# Nanobody recognition of molybdenum cofactor guanylyltransferase

The target is molybdenum cofactor guanylyltransferase from Alphaproteobacteria: MIPACILAGGEARRLGGKGKALIKVSSKTLLDLVLEKLHEQVSLISINTRDKNVILNKKYVHIEDTFKDVGGAGPLAGVLSAIIWAKKVCPKSKYVLTVPVDCPFIPHDLVKNLYAATQDHRYDVIVASSNYNIHPVIAIWSVDLLSSLDLALRSGIRKIDMFTNSYDVKTINWDIKNIDPFFNINRPEDLIIANTFINS

The starting nanobody, numbered sequentially along its chain, is: EVQLAESGGGLVEPGGSLRLSCAASGRTFSDYDFGWGRQAPGKQRELVATIEDDGETNYVDSVKGRFTISRDNAKNTVYLQMNSLKPEDTAVYYCNAYYEEDSLSYKDSWGQGTQVTVSS

Here is the predicted structure of the unmutated complex.
């Protein structure tokens, strides 16, 4: 069992400008839906966000980005914060899982399949894909990446794939049967699709 | 996407000042966060200052109190006021714009750079 961090930052610019974590599908927030999918797959869950309203009435560890000066924006900064948190609270774990808050349908076997690839000790990052489209934020990260990730952020790298191009990455693919398990909620049309799926 | 054009670089004596400008065109300026990075010869680029879409600013320790980043949303321009310049500030300075799009996917752009040389 490994620790996990939900990357709950990001603005919902196309959905009314509030934080994505609090956007609702049916009667549940995106954060609640992701928490429901993860809580039996991982040992500990942290939530990376700047907005404390996201964690109101929740029993999960809240973490903020470690670089509040410069270079602390975006999902890669969230990954660094996840690694730092995991090394502190689970010092025997060599890995941490990240998932985005805008992905409410992640599969129940996410951690099982990603973690299986850690057993040959060849990869720095194990990333999820669906229909062979890679989802860089849905990944298991070696905590040994801490120093190189810190340097990358300080140099202005914000895109996950720009960072991971220099490392050993394994991709684990899921087939799409009904809905893409890694379907993202970014636009009003996505909410319609998600609500239709949940109510079917 | 967004196009960035830096200006205002030049040669200045130690203790002097320069003001860098970054004109942004393309997508809506007010949605972007901006920053300034610099790269000295043979060194890796480093961010030195950032300004968020809400105006919040951040600086690295080596420039705090000397550099000021600002933005003018009406003119689509970002500025870096550099005071008390030191020889170690000599670098090519790059404007950076970044914006979160879908699924925590960041779009970013860097300008062509403007040379700042601090020399006696």
């Amino acid at each position: 069992m490994i620790p996990a961090c939900i990357l709950a930052g990001g603005e919902a610019r196309r959905l009314g400008g509030k934080g994505k974590a609090l956007i609702k599908v049916s009667s549940k927030t995106l954060l609640d839906l992701v928490l429901e999918k993860l809580h039996e797959q991982v040992s500990l869950i942290s939530i990376n966000t700047r907005d404390k309203n996201v964690i109101l009435n929740k029993k999960y560890v809240h973490i903020e980005d470690t670089f509040k000066d410069v270079g602390g924006a975006g999902p890669l900064a969230g990954v660094l914060s996840a690694i730092i948190w995991a090394k502190k609270v689970c010092p025997k774990s060599k890995y941490v899982l990240t998932v985005p808050v805008d992905c409410p349908f992640i599969p129940h076997d996410l951690v099982k399949n990603l973690y299986a690839a850690t057993q040959d000790h060849r990869y720095d990052v194990i990333v999820a894909s669906s229909n062979y489209n890679i989802h860089p934020v849905i990944a298991i990260w070696s905590v040994d990446l801490l120093s190189s990730l810190d340097l990358a952020l300080r140099s202005g790298i914000r895109k996950i794939d720009m960072f991971t191009n220099s490392y050993d990455v394994k991709t684990i693919n899921w087939d799409i049967k009904n809905i893409d398990p890694f379907f993202n909620i970014n636009r009003p049309e996505d909410l319609i699709i998600a609500n239709t799926f949940i109510n079917s | 996407e967004v196009q960035l054009a830096e200006s205002g670089g030049g040669l200045v004596e130690p203790g002097g000042s320069l003001r860098l400008s970054c004109a942004a065109s393309g997508r809506t300026f007010s949605d972007y966060d901006f920053g300034w990075g610099r790269q000295a010869p043979g060194k890796q680029r480093e961010l030195v200052a950032t300004i968020e879409d809400d105006g919040e600013t951040n600086y690295v320790d080596s420039v705090k109190g000397r550099f000021t980043i600002s933005r003018d949303n009406a003119k689509n321009t970002v500025y870096l006021q550099m005071n008390s310049l030191k020889p170690e500030d000599t670098a090519v300075y790059y404007c950076n714009a970044y914006y979160e799009e879908d699924s925590l996917s960041y779009k970013d752009s860097w300008g062509q750079g403007t040379q700042v040389t601090v020399s006696s």

All structures and binding effects described here are computed, and none has been measured.

## CDR3 and the target's Arg14

Trial 1, D102T/K107E in the binder's CDR3, is predicted to destabilize the complex severely, leaving no reliable pose. In the starting design, the current lead, Asp102 forms a salt bridge with target Arg14 and rests against Asn186, while Lys107 only grazes target Lys159. Threonine cannot supply that charge pair, a plausible but unisolated cause.

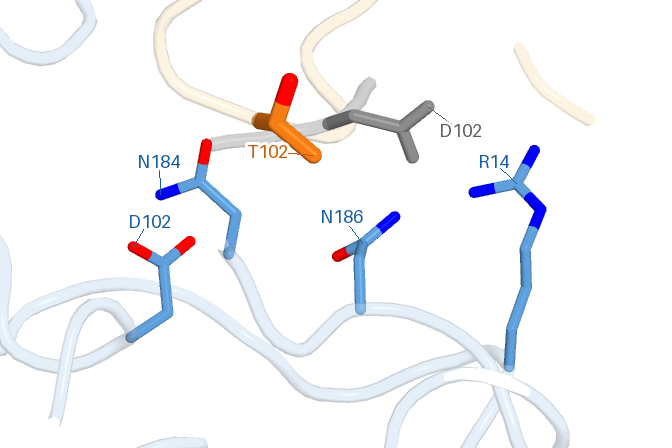
D102T near target Arg14, Asn184 and Asn186, with the old side chain gray, the new one orange and target residues blue. Here and below, any dashes link polar atoms that lie close in one sampled model; the text follows the consensus of the predictions, so the two can differ.

Trial 2, Y59R/D102E/L104P, scores far below the current lead and has no convincing placement. Binder Tyr59, in CDR2, merely brushes target Asp69, but Leu104 in CDR3 nestles against target Leu7, Pro75 and Val137. Proline would shorten this hydrophobic anchor and constrain the loop, while glutamate at 102 keeps the charge but changes its reach.

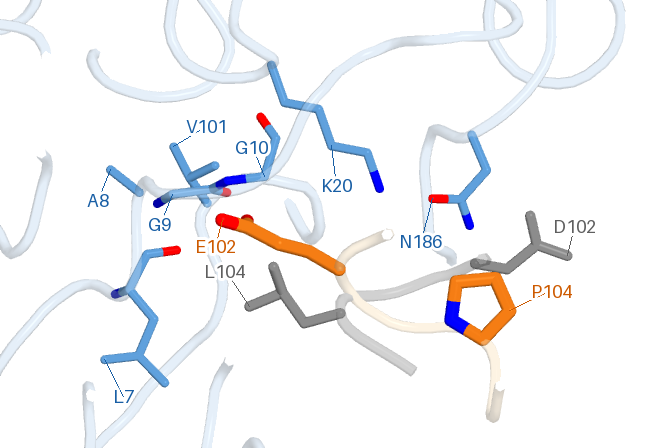
L104P and D102E near target Leu7, Lys20, Val101 and Asn186.

With N58Q/D102Q/L104F in trial 3, the modelled interaction gets much weaker, and the pose is uncertain. The mutations lengthen the CDR2 side chain lying on target Val70, neutralize the partner of Arg14 and enlarge the hydrophobic anchor. Their effects cannot be separated.

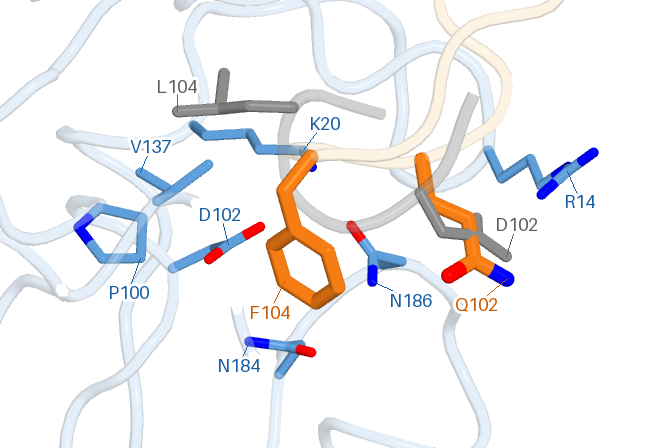
L104F and D102Q near target Arg14, Pro100, Val137 and Asn186.

## Contacts with Val70 and Arg158

Trial 4 makes one mutation, N58W, which is computed to be highly unfavorable. Binder Asn58 lies against Val70 in a target loop, and the tryptophan variant finds no dependable pose. Although valine is hydrophobic, the space beside it may be too tight for an indole ring.

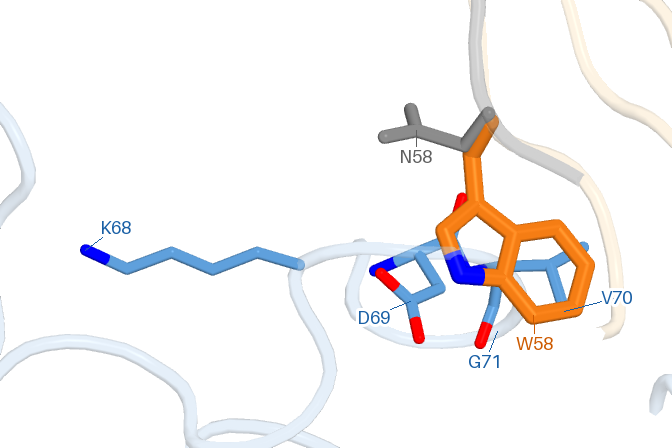
N58W beside target Lys68, Asp69, Val70 and Gly71.

Y98Q, in trial 5, is predicted to be very damaging. Tyr98 of CDR3 leans on target Arg158, and with glutamine the nanobody cannot be placed reliably. An aromatic ring offers arginine a broad face that a flexible amide lacks, which probably explains the loss.

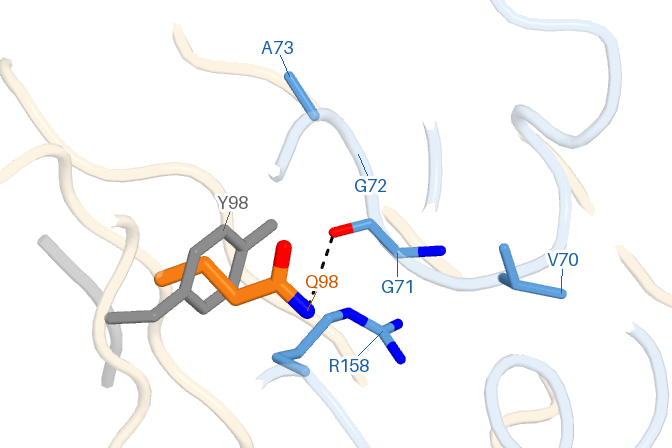
Y98Q near target Val70, Ala73 and Arg158.

In trial 6, T50M/E52Q/D102L ranks far below the current lead, with no credible pose. In CDR2, binder Thr50 touches target Val70 and Glu52 pairs with target Arg50. The variant adds bulk at the first contact and removes the acids facing both Arg50 and Arg14; any of these changes could contribute.

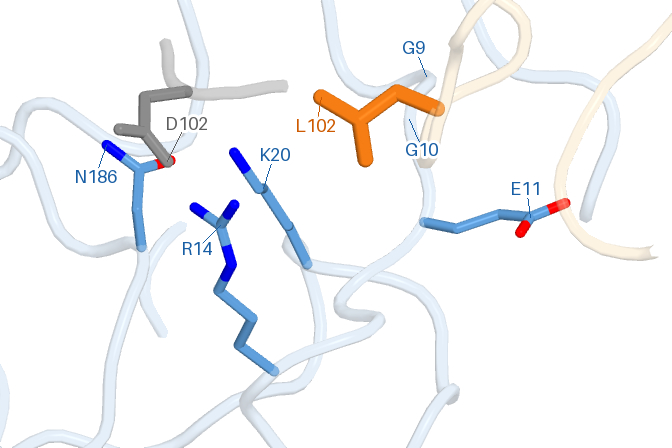
D102L near target Glu11, Arg14, Lys20 and Asn186.

## CDR3 between Leu7 and Gly156

Trial 7, N96Q/L104F, is predicted to stabilize the complex and becomes the current lead. Binder Asn96 hydrogen-bonds to target Arg158, whereas the longer Gln96 reaches the backbone of Gly156. Phe104 retains the contacts with target Leu7, Pro75 and Val137 and adds the target's Pro100 and Asp102.

The gain comes even though binder Tyr99 leaves target Arg13, and binder Glu101 and Asp108 lose their salt bridges to Arg14 and Lys159. Fuller packing may compensate, but neither mutation is tested alone. The result also suggests that phenylalanine was not by itself the problem in trial 3.

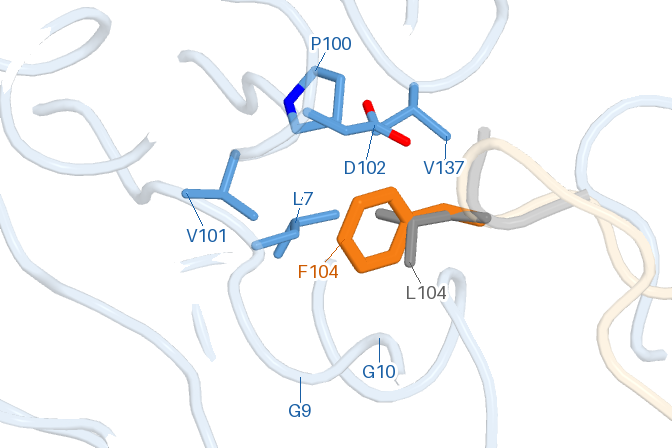
L104F among target Leu7, Pro100, Val101, Asp102 and Val137.

The modelled interaction gets much weaker in trial 8, Q96K/Y106F, and the nanobody adopts a different pose. Binder Lys96 pairs with target Asp161 instead of bonding to Gly156. Tyr106 in CDR3 lies against target Ala73, Gly74, Pro75 and Arg158, but Phe106 meets Pro136. A lysine close to Arg158 may disfavor the earlier arrangement, although the missing hydroxyl could also matter.

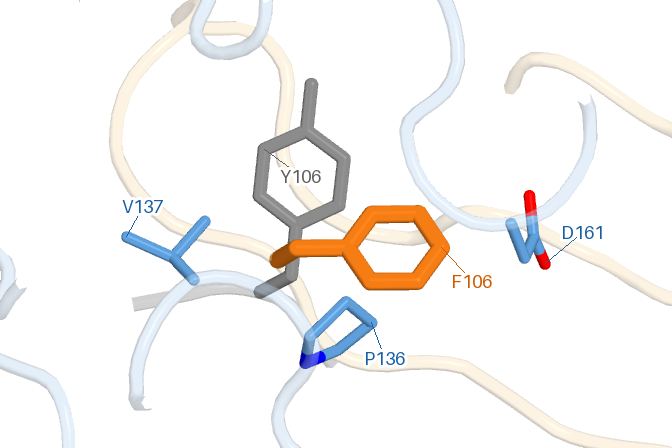
Y106F near target Pro136, Val137 and Asp161.

Trial 9 introduces D102S/S103K/Y106H and is computed to be strongly unfavorable, yielding no trustworthy pose. In the current lead, binder Asp102 rests on target Asn186, and Ser103 hydrogen-bonds to Asn184 and, through its backbone, to Asn186. The variant shrinks the ring at 106 and makes CDR3 more positive, which may suit a site rich in arginine and lysine poorly.

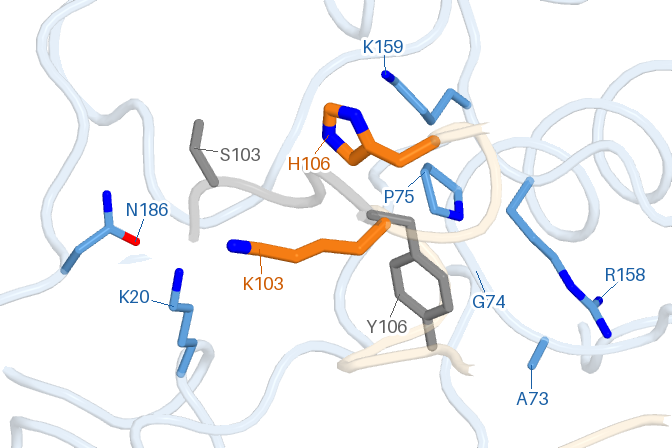
Y106H and S103K near target Lys20, Pro75, Arg158 and Asn186.

E56Q/S103Y, trial 10, is predicted to be tolerated, scoring about level with the current lead, and is not carried forward. Binder position 56 in CDR2 makes no lasting contact either way. Tyr103 gives up the serine's asparagine partners, bonds to the backbone of target Leu7 and Gly10, and lies against the target's Gly10, Lys20, Pro100, Val101 and Asp102. There is evidently room for a ring in the model, with the new contacts perhaps just offsetting the old.

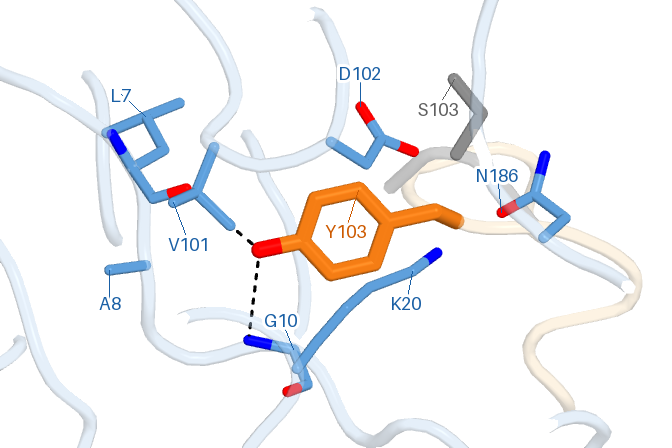
S103Y among target Leu7, Gly10, Lys20, Val101 and Asp102.

Trial 11, Q96N/S103G/F104E, is predicted to destabilize the complex greatly, and no clear pose emerges. It reverts binder position 96, removes the hydroxyl at 103 and puts an acid in place of the anchoring ring. Burying that charge among nonpolar residues and beside the target's own Asp102 is a likely cost, though not an isolated one.

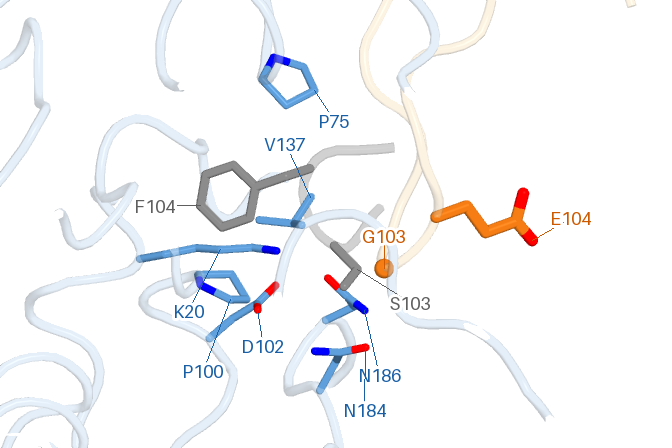
F104E and S103G near target Pro75, Pro100, Asp102 and Asn184.

In trial 12, Y98H/D102Q/D108Y scores far below the current lead and lacks a reliable placement. Binder Tyr98 both packs against and hydrogen-bonds to target Arg158, which the smaller histidine may not reproduce. Two binder acids also disappear: Asp102 beside target Asn186, and Asp108 at the fringe of Gly156, Arg158 and Lys159.

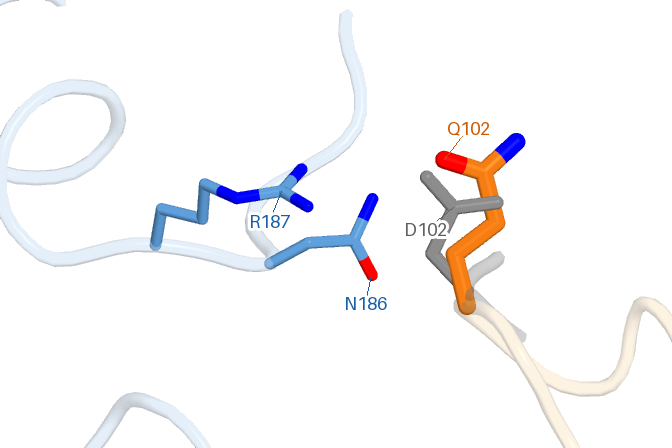
D102Q beside target Asn186 and Arg187.

## Contacts near Arg13 and Asp69

Trial 13, D31L in CDR1, is predicted to be advantageous and becomes the current lead. Aspartate and leucine alike make only glancing contact with target Arg13, so the contacts do not explain the gain.

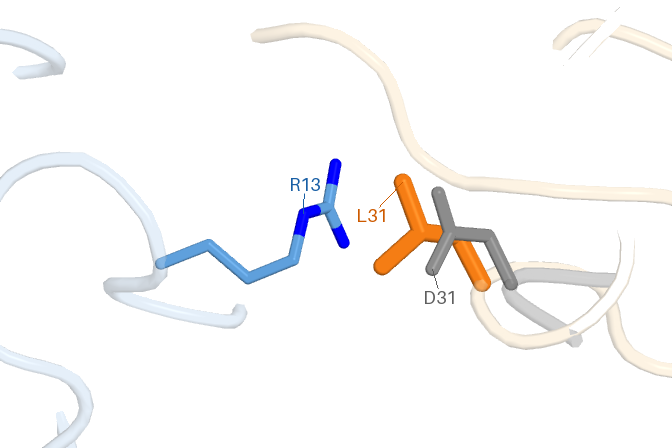
D31L beside target Arg13.

With Y59Q/E101S in trial 14, the modelled interaction gets far weaker and the pose becomes uncertain. Binder Tyr59 only skims target Asp69, and Glu101 in CDR3 bonds to Arg14 through its backbone, which serine could also do. Losing negative charge or altering the loop's shape may matter, but the contacts give no clear answer.

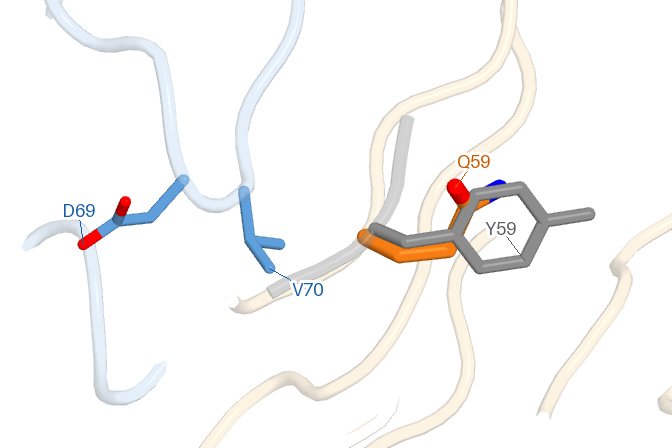
Y59Q beside target Asp69 and Val70.

Trial 15, D53G/Y59K/Y106L, scores above the current lead and replaces it. Binder position 53 in CDR2 has no persistent contact before or after. Lys59 lightly touches target Asp69 and Val70 without forming a salt bridge, and binder Asn58 gains a contact with Asp69. Leu106 stays against target Arg158 but gives up the tyrosine's contacts with Gly74 and Pro75. CDR2 may sit more closely, although no single mutation can be credited.

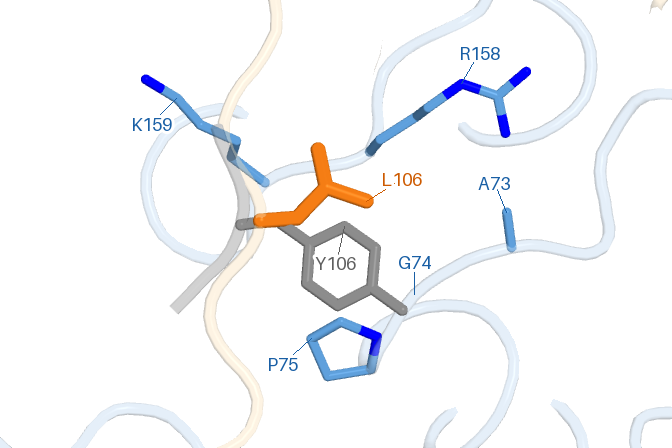
Y106L near target Ala73, Gly74, Pro75, Arg158 and Lys159.

## What the target asks of a binder

The best design, from trial 15, carries D31L/D53G/Y59K/N96Q/L104F/Y106L and scores far above the start, with a confidently predicted interface.

Its sequence is: EVQLAESGGGLVEPGGSLRLSCAASGRTFSLYDFGWGRQAPGKQRELVATIEGDGETNKVDSVKGRFTISRDNAKNTVYLQMNSLKPEDTAVYYCQAYYEEDSFSLKDSWGQGTQVTVSS

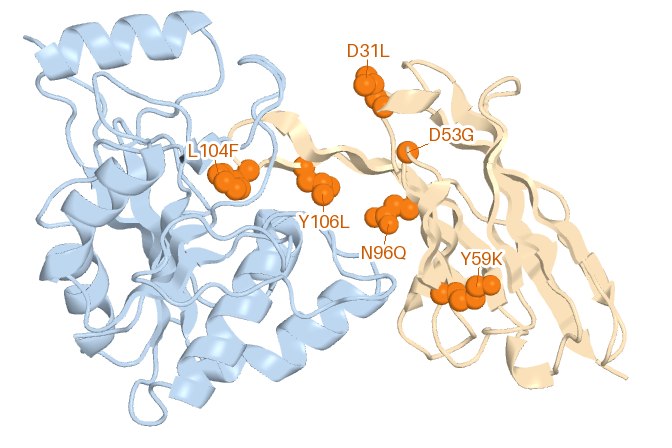
The final complex, with the target pale blue, the binder pale orange and side chains that differ from the start as orange spheres.

The predictions favor an interface centered on CDR3. Binder position 104 suits a large hydrophobic side chain, here phenylalanine against target Leu7, Pro75 and Pro100. Target Arg158 is met by Tyr98, Leu106 and Gln96, the last also bonding to Gly156. Binder Asp102 pairs with target Arg14 in the final model, and every variant replacing it scores far lower, though always alongside other mutations. Position 103 accepts serine or tyrosine.

Outside CDR3, the models favor modest side chains at binder positions 50, 58 and 60 around target Val70. Framework Gln44, Leu47 and Trp110, which are never varied, cover the target's stretch from Leu151 to Gly156.

The clearest predicted penalties are for tryptophan at binder position 58 and glutamine at 98. Combined mutations also argue, less directly, against proline or an acid at 104 and lysine at 96 or 103.